# Engineering a Minibinder Against an Expansin-like Protein

A tyrosine sits in a loop beside a short helix, near a methionine, a phenylalanine and a second loop rich in small residues. This is the site on our target, an expansin-like EG45 domain-containing protein from Pentapetalae.

Target sequence: MLDFSSSFCDILKNRMPVFLCFLFLIISSATGCDRCVHQSKVAYFSKASALSTGACGYGSMAIGFNSGHLAAAVSSLYKDGAGCGACFQIRCKNTALCSSRGTRVVVTDLNKNNQTDFVLSSRAFMAMANKGMGQDILKHGILDVEYKR

Starting 68-residue minibinder: QSYYEELAELFESSREPREALLEVLRSQGFTEEEVEAFERIYERSKKFSPRERRESFLRLFELIAEAQ

All structures and binding changes described here are computed predictions, not experimental observations.

The binder's third and fourth helices cover target Tyr58, Met61 and Phe65, while its Arg40, Arg44 and Arg59 hydrogen-bond to the backbone of the target's loops. Each variant is built on and compared with the template, the best design so far. Residues belong to the binder unless marked as the target's.

## Variant 1

Together, E9K, E33H, R44Y and A67M are predicted to destabilize the complex greatly. In the template, Glu33 hydrogen-bonds to target Ser60, and Arg44 to the backbone of target Ala55 and Cys56. Tyrosine lacks arginine's several donor groups, a possible cause, but the variant cannot be placed reliably enough to tell.

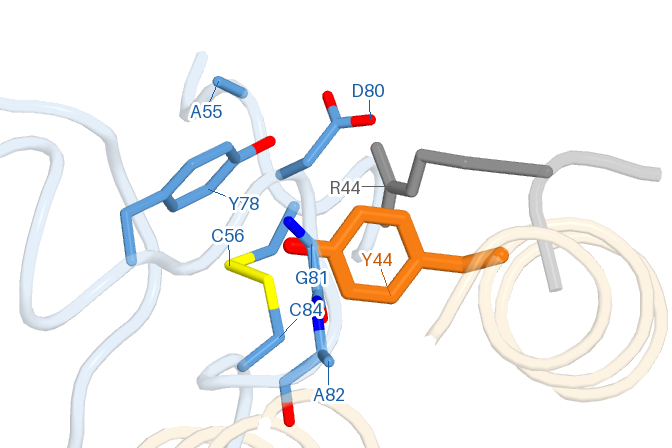
R44Y on the template's pose, with the old side chain gray, the new one orange, and target residues including Ala55 and Cys56 blue. Dashes in these pictures mark polar contacts in a single prediction; the text counts only contacts that most of the models share.

## Variant 2

With S13E, R51K and R54P, the design is predicted to bind far worse. None of the original residues holds a steady target contact, and the variant's placement is uncertain. Proline lacks a backbone amide hydrogen, so it may disrupt helix 4, which carries much of the interface.

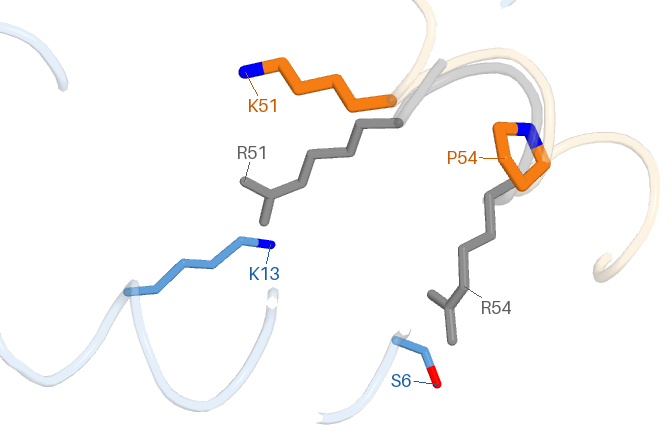
R54P and R51K on the template's pose, with target Ser6 and Lys13.

## Variant 3

The set E34L, F38Y, R40Y and R54T is computed to be strongly unfavorable. In helix 3, Tyr40 trades arginine's hydrogen bond to the backbone of target Gly57 for one to target Ala55. The binder shifts, parting Ile41 from target Gly57 and Leu60 from target Phe65. The lost packing may contribute, though no single substitution can be blamed.

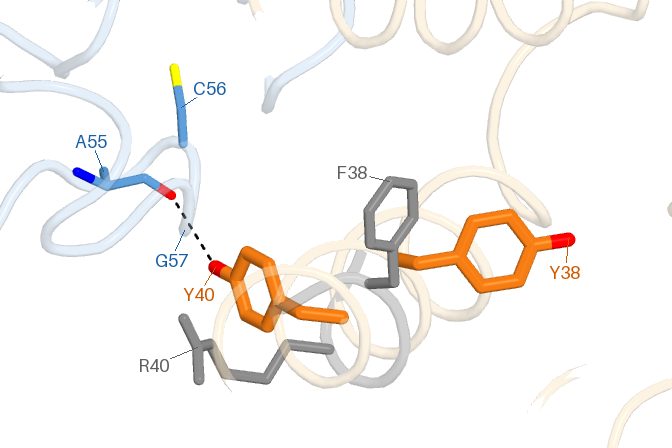
R40Y and F38Y with target Ala55, Cys56 and Gly57, the old binder overlaid on the new pose.

## Variant 4

E52M, R59W and I64V make the design far less likely to bind, by the model, and leave no dependable binding geometry. The template's Arg59 hydrogen-bonds to the backbone of target Ala82 and Cys84, while Ile64 rests against target Met61 and Phe65. Tryptophan probably cannot reproduce those bonds, and valine offers less surface for packing.

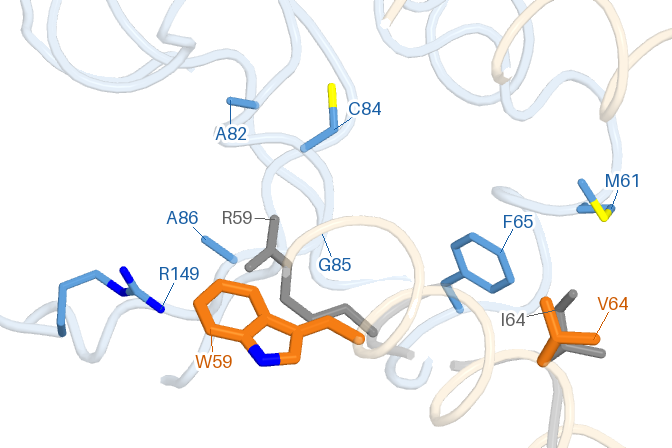
R59W and I64V on the template's pose, with target Met61, Phe65, Ala82 and Cys84.

## Variant 5

Much worse binding is predicted for R40K, F48V and E52D. In the template, Arg40 bonds to target Gly57 and the loop residue Phe48 lies against target Gly81 and Ala82. All three replacements are smaller and may lose reach, but their contacts cannot be assigned with confidence.

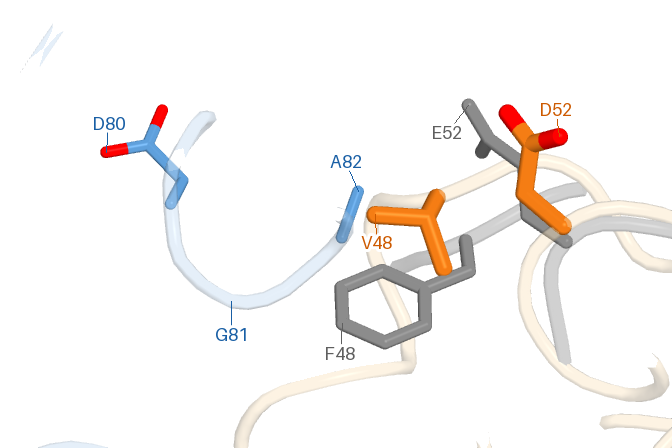
F48V and E52D beside target Asp80, Gly81 and Ala82.

## Variant 6

Combining E9L, R59Q, L60I and I64Y is computed to be unfavorable. Gln59 only grazes the target loop that arginine bonded to. Ile60 and Tyr64 retain contact with target Tyr58 and Met61, respectively, but both lose target Phe65. Helix 4 thus gives up polar and nonpolar contacts, and either loss could matter.

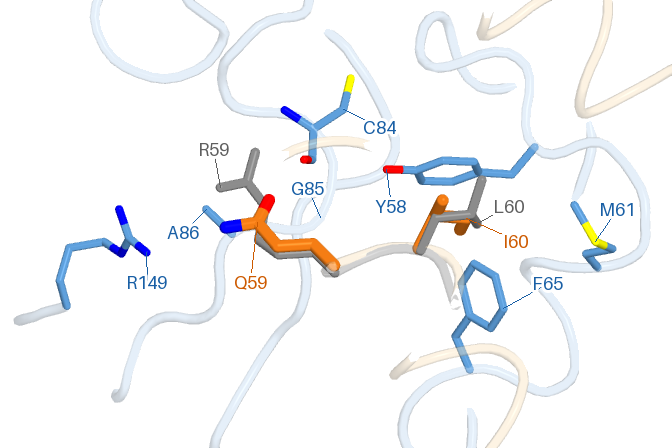
R59Q and L60I with target Tyr58, Phe65, Cys84 and Gly85.

## Variant 7

Together, E23D, A37V, F48H and S56M are predicted to stabilize the complex. The binder shifts, and Val37 reaches target Tyr58 as well as Met61. His48 hydrogen-bonds to the backbone of target Asp80, which a phenylalanine ring cannot do. Met56 covers target Gly81 and Ala82, where serine made no lasting contact. Any of these gains may contribute, and all four substitutions enter the template.

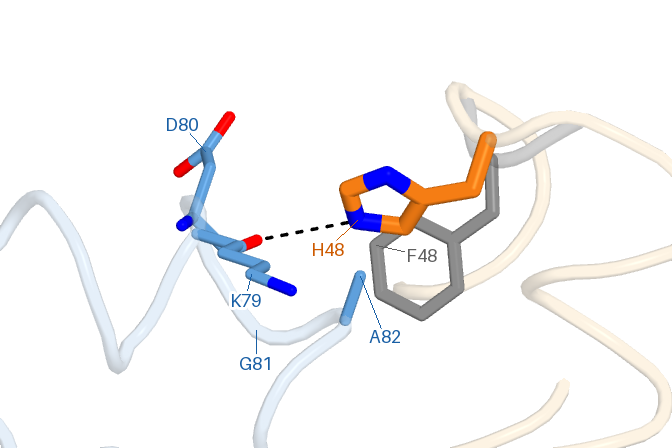
F48H with target Lys79 through Ala82, the old binder overlaid on the new pose.

## Variant 8

A large destabilization is predicted for Y4E, E52Q and L60R. The template's Tyr4 bonds to the backbone of target Arg15, and Leu60 nestles against target Tyr58 and Phe65. Placing a charge in that nonpolar patch is plausibly costly, although the model finds no trustworthy arrangement to confirm this.

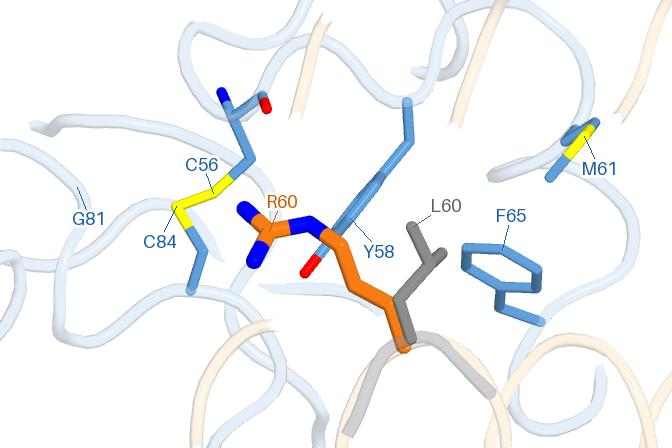
L60R on the template's pose, with target Tyr58, Met61 and Phe65.

## Variant 9

M56S, E62G and A65K leave predicted binding about the same. Restoring serine removes the packing of Met56 against target Gly81 and Ala82, but the binder shifts and His48 picks up target Gly81. Methionine therefore seems dispensable, at least in this combination. The template stands, with Met56.

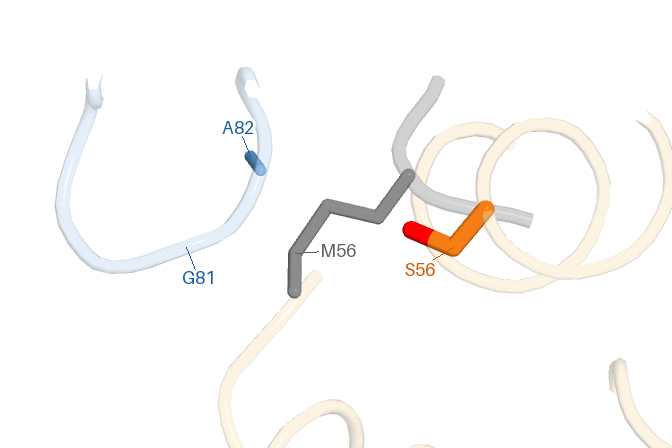
M56S beside target Gly81 and Ala82.

## Variant 10

The set E34Q, E62L and Q68Y is computed to be roughly neutral. Gln34 loses glutamate's salt bridge to target Arg15. At the chain's end, Tyr68 bonds to the backbone of target Met61 and lies against that residue and target Phe65. Gain and loss may cancel, or both may matter little. The template is unchanged.

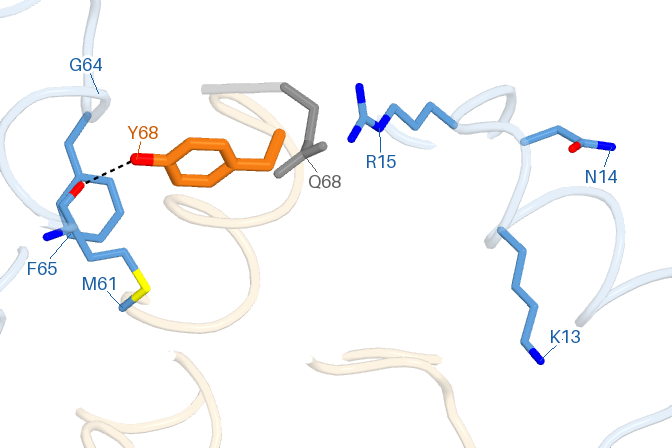
Q68Y with target Arg15, Met61, Gly64 and Phe65.

## Variant 11

With E34Q, R40N and A65M, the design is predicted to bind better. Gln34 stays against target Met61 without the salt bridge, and Asn40 gives up arginine's bond to target Gly57. As the binder shifts, Arg44 gains a bond to the backbone of target Cys56, while Glu33 loses target Ser60 and Met61. These contacts do not readily explain the improvement. The variant becomes the template.

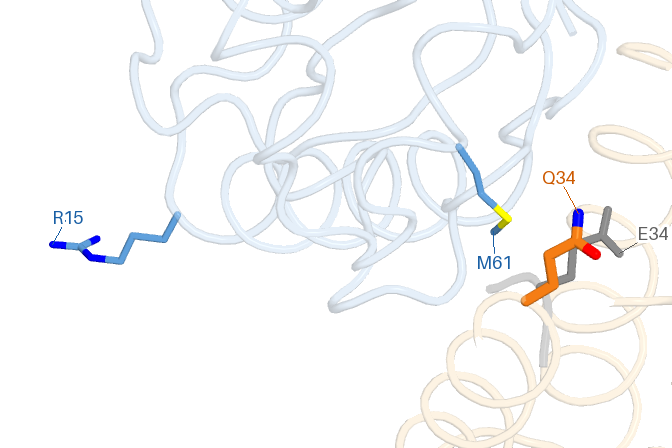
E34Q with target Arg15 and Met61.

## Variant 12

I41H, R44K, E52A and A67G give a design much less likely to bind, by the model. His41 gains packing against target Tyr58, but Lys44 loses arginine's bonds to the backbone of target Ala55 and Cys56, and Ala52 scarcely reaches target Ala82. Positive charge alone appears insufficient at position 44, though glycine at 67 may also weaken helix 4.

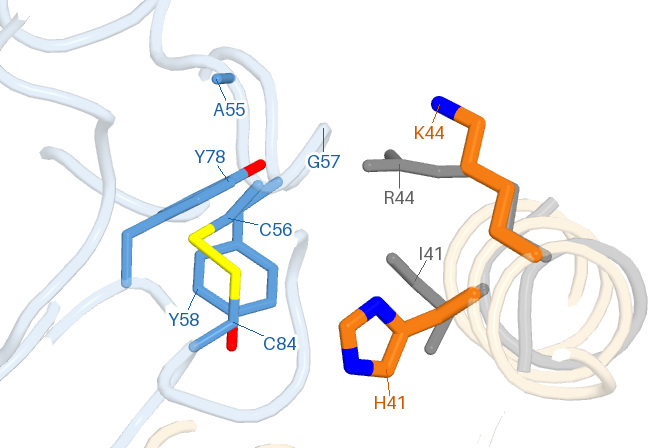
R44K and I41H with target Ala55 through Tyr58.

## Variant 13

Combining Y3L, P17N and L58E is computed to be favorable. None of these positions steadily touches the target, before or after, so the effect is presumably indirect. Elsewhere, Glu33 regains target Ser60 and Met61, Asn40 bonds to the backbone of target Gly57, and Arg44 releases target Cys56. All three substitutions join the template.

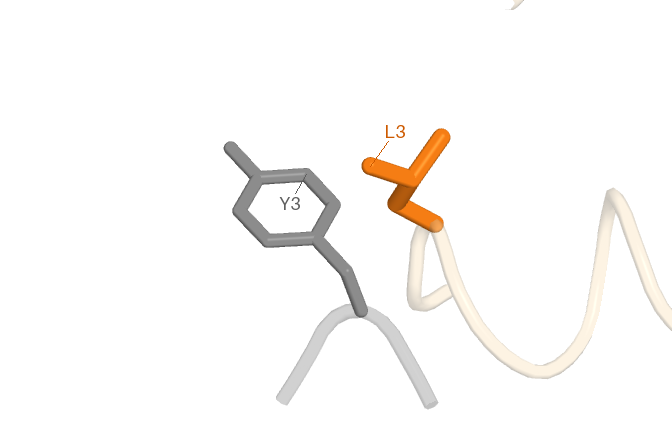
Y3L, with no target residue near enough to be drawn.

## Variant 14

Q34E, V37L, L60I and E66K are predicted to destabilize the complex severely. The binder shifts, yet positions 34, 37 and 60 keep their partners among target Tyr58, Met61 and Phe65, so the contacts leave the result unexplained. Side-chain shape may matter, since leucine is larger than valine and isoleucine branches closer to the backbone than leucine.

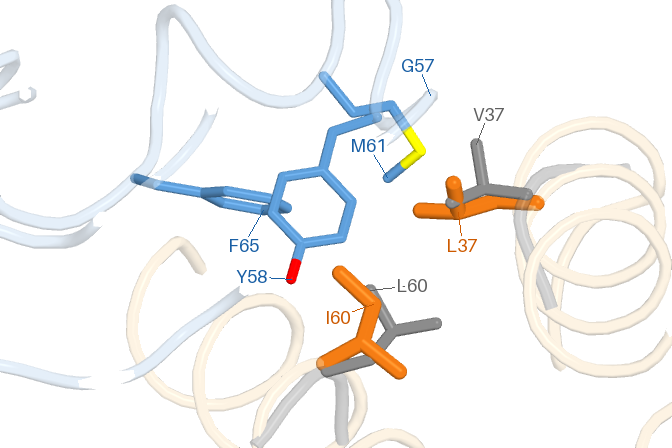
V37L and L60I with target Gly57, Tyr58, Met61 and Phe65.

## Variant 15

Worse binding is predicted for E33R, R59K and L60A. Arg33 preserves glutamate's contacts with target Ser60 and Met61. Lys59, however, loses the bonds to target Ala82 and Cys84, while Ala60 leaves target Phe65 and only brushes target Tyr58. The two helix 4 substitutions are the likelier causes.

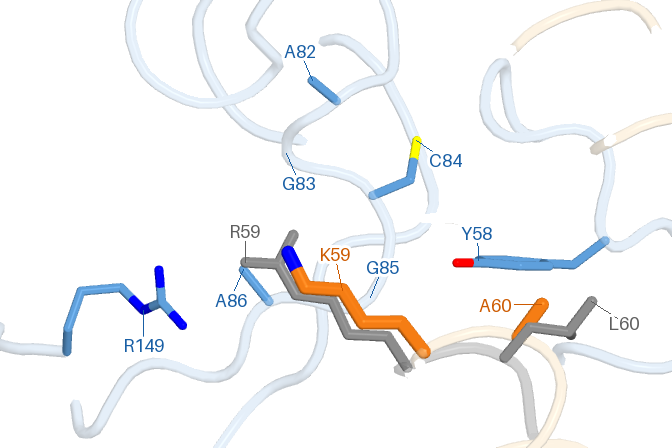
R59K and L60A with target Tyr58, Ala82, Cys84 and Arg149.

## Variant 16

By the model, N40E, K47L and R59K make binding less likely. Glu40 loses asparagine's bond to target Gly57, and Leu47 removes the binder loop's salt bridge to target Asp80. Lys59 bonds to target Ala82 but not Cys84. Although arginine sits near the like charge of target Arg149, its broad guanidinium group seems better at spanning this loop. The template stands.

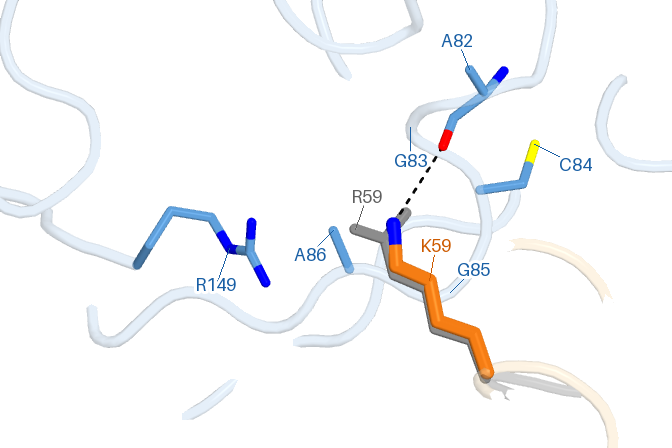
R59K with target Ala82 through Ala86 and Arg149.

## The final design

Variant 13 is the best overall and is predicted to bind far better than the start, with a confidently modelled interface. It carries Y3L, P17N, E23D, E34Q, A37V, R40N, F48H, S56M, L58E and A65M.

Final sequence: QSLYEELAELFESSRENREALLDVLRSQGFTEEQVEVFENIYERSKKHSPRERREMFERLFELIMEAQ

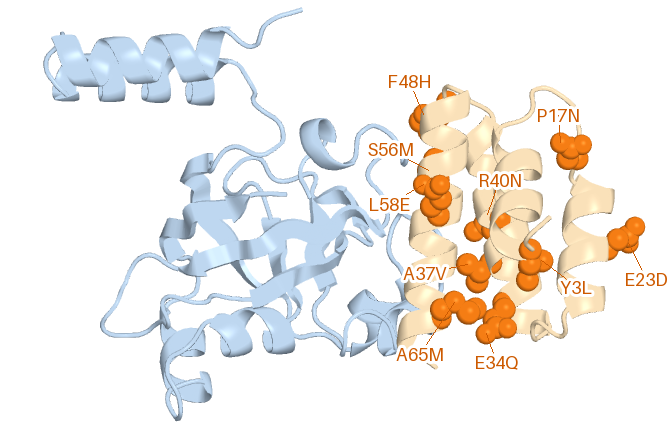
The final complex, with the target pale blue, the binder pale orange and side chains that differ from the start as orange spheres.

## What the target wants

Because substitutions always come in groups, preferences at single positions are inferences. The predictions favor closely fitted aliphatic side chains over target Tyr58, Met61 and Phe65, supplied by binder Val37, Ile41, Leu60, Leu63 and Ile64.

Around that patch, they favor hydrogen bonds to the backbone of the target's loops: Arg59 to target Ala82 and Cys84, Arg44 to target Ala55, and His48 to target Asp80, whose charge Lys47 complements. Neutral amides suit positions 34 and 40, while Met56 appears optional.

Every variant that replaces Arg44, Arg59 or Leu60 is predicted to bind worse, even when the replacement is as similar as lysine or isoleucine. The predictions therefore favor keeping those three, and avoiding both charge in the nonpolar patch and proline within helix 4.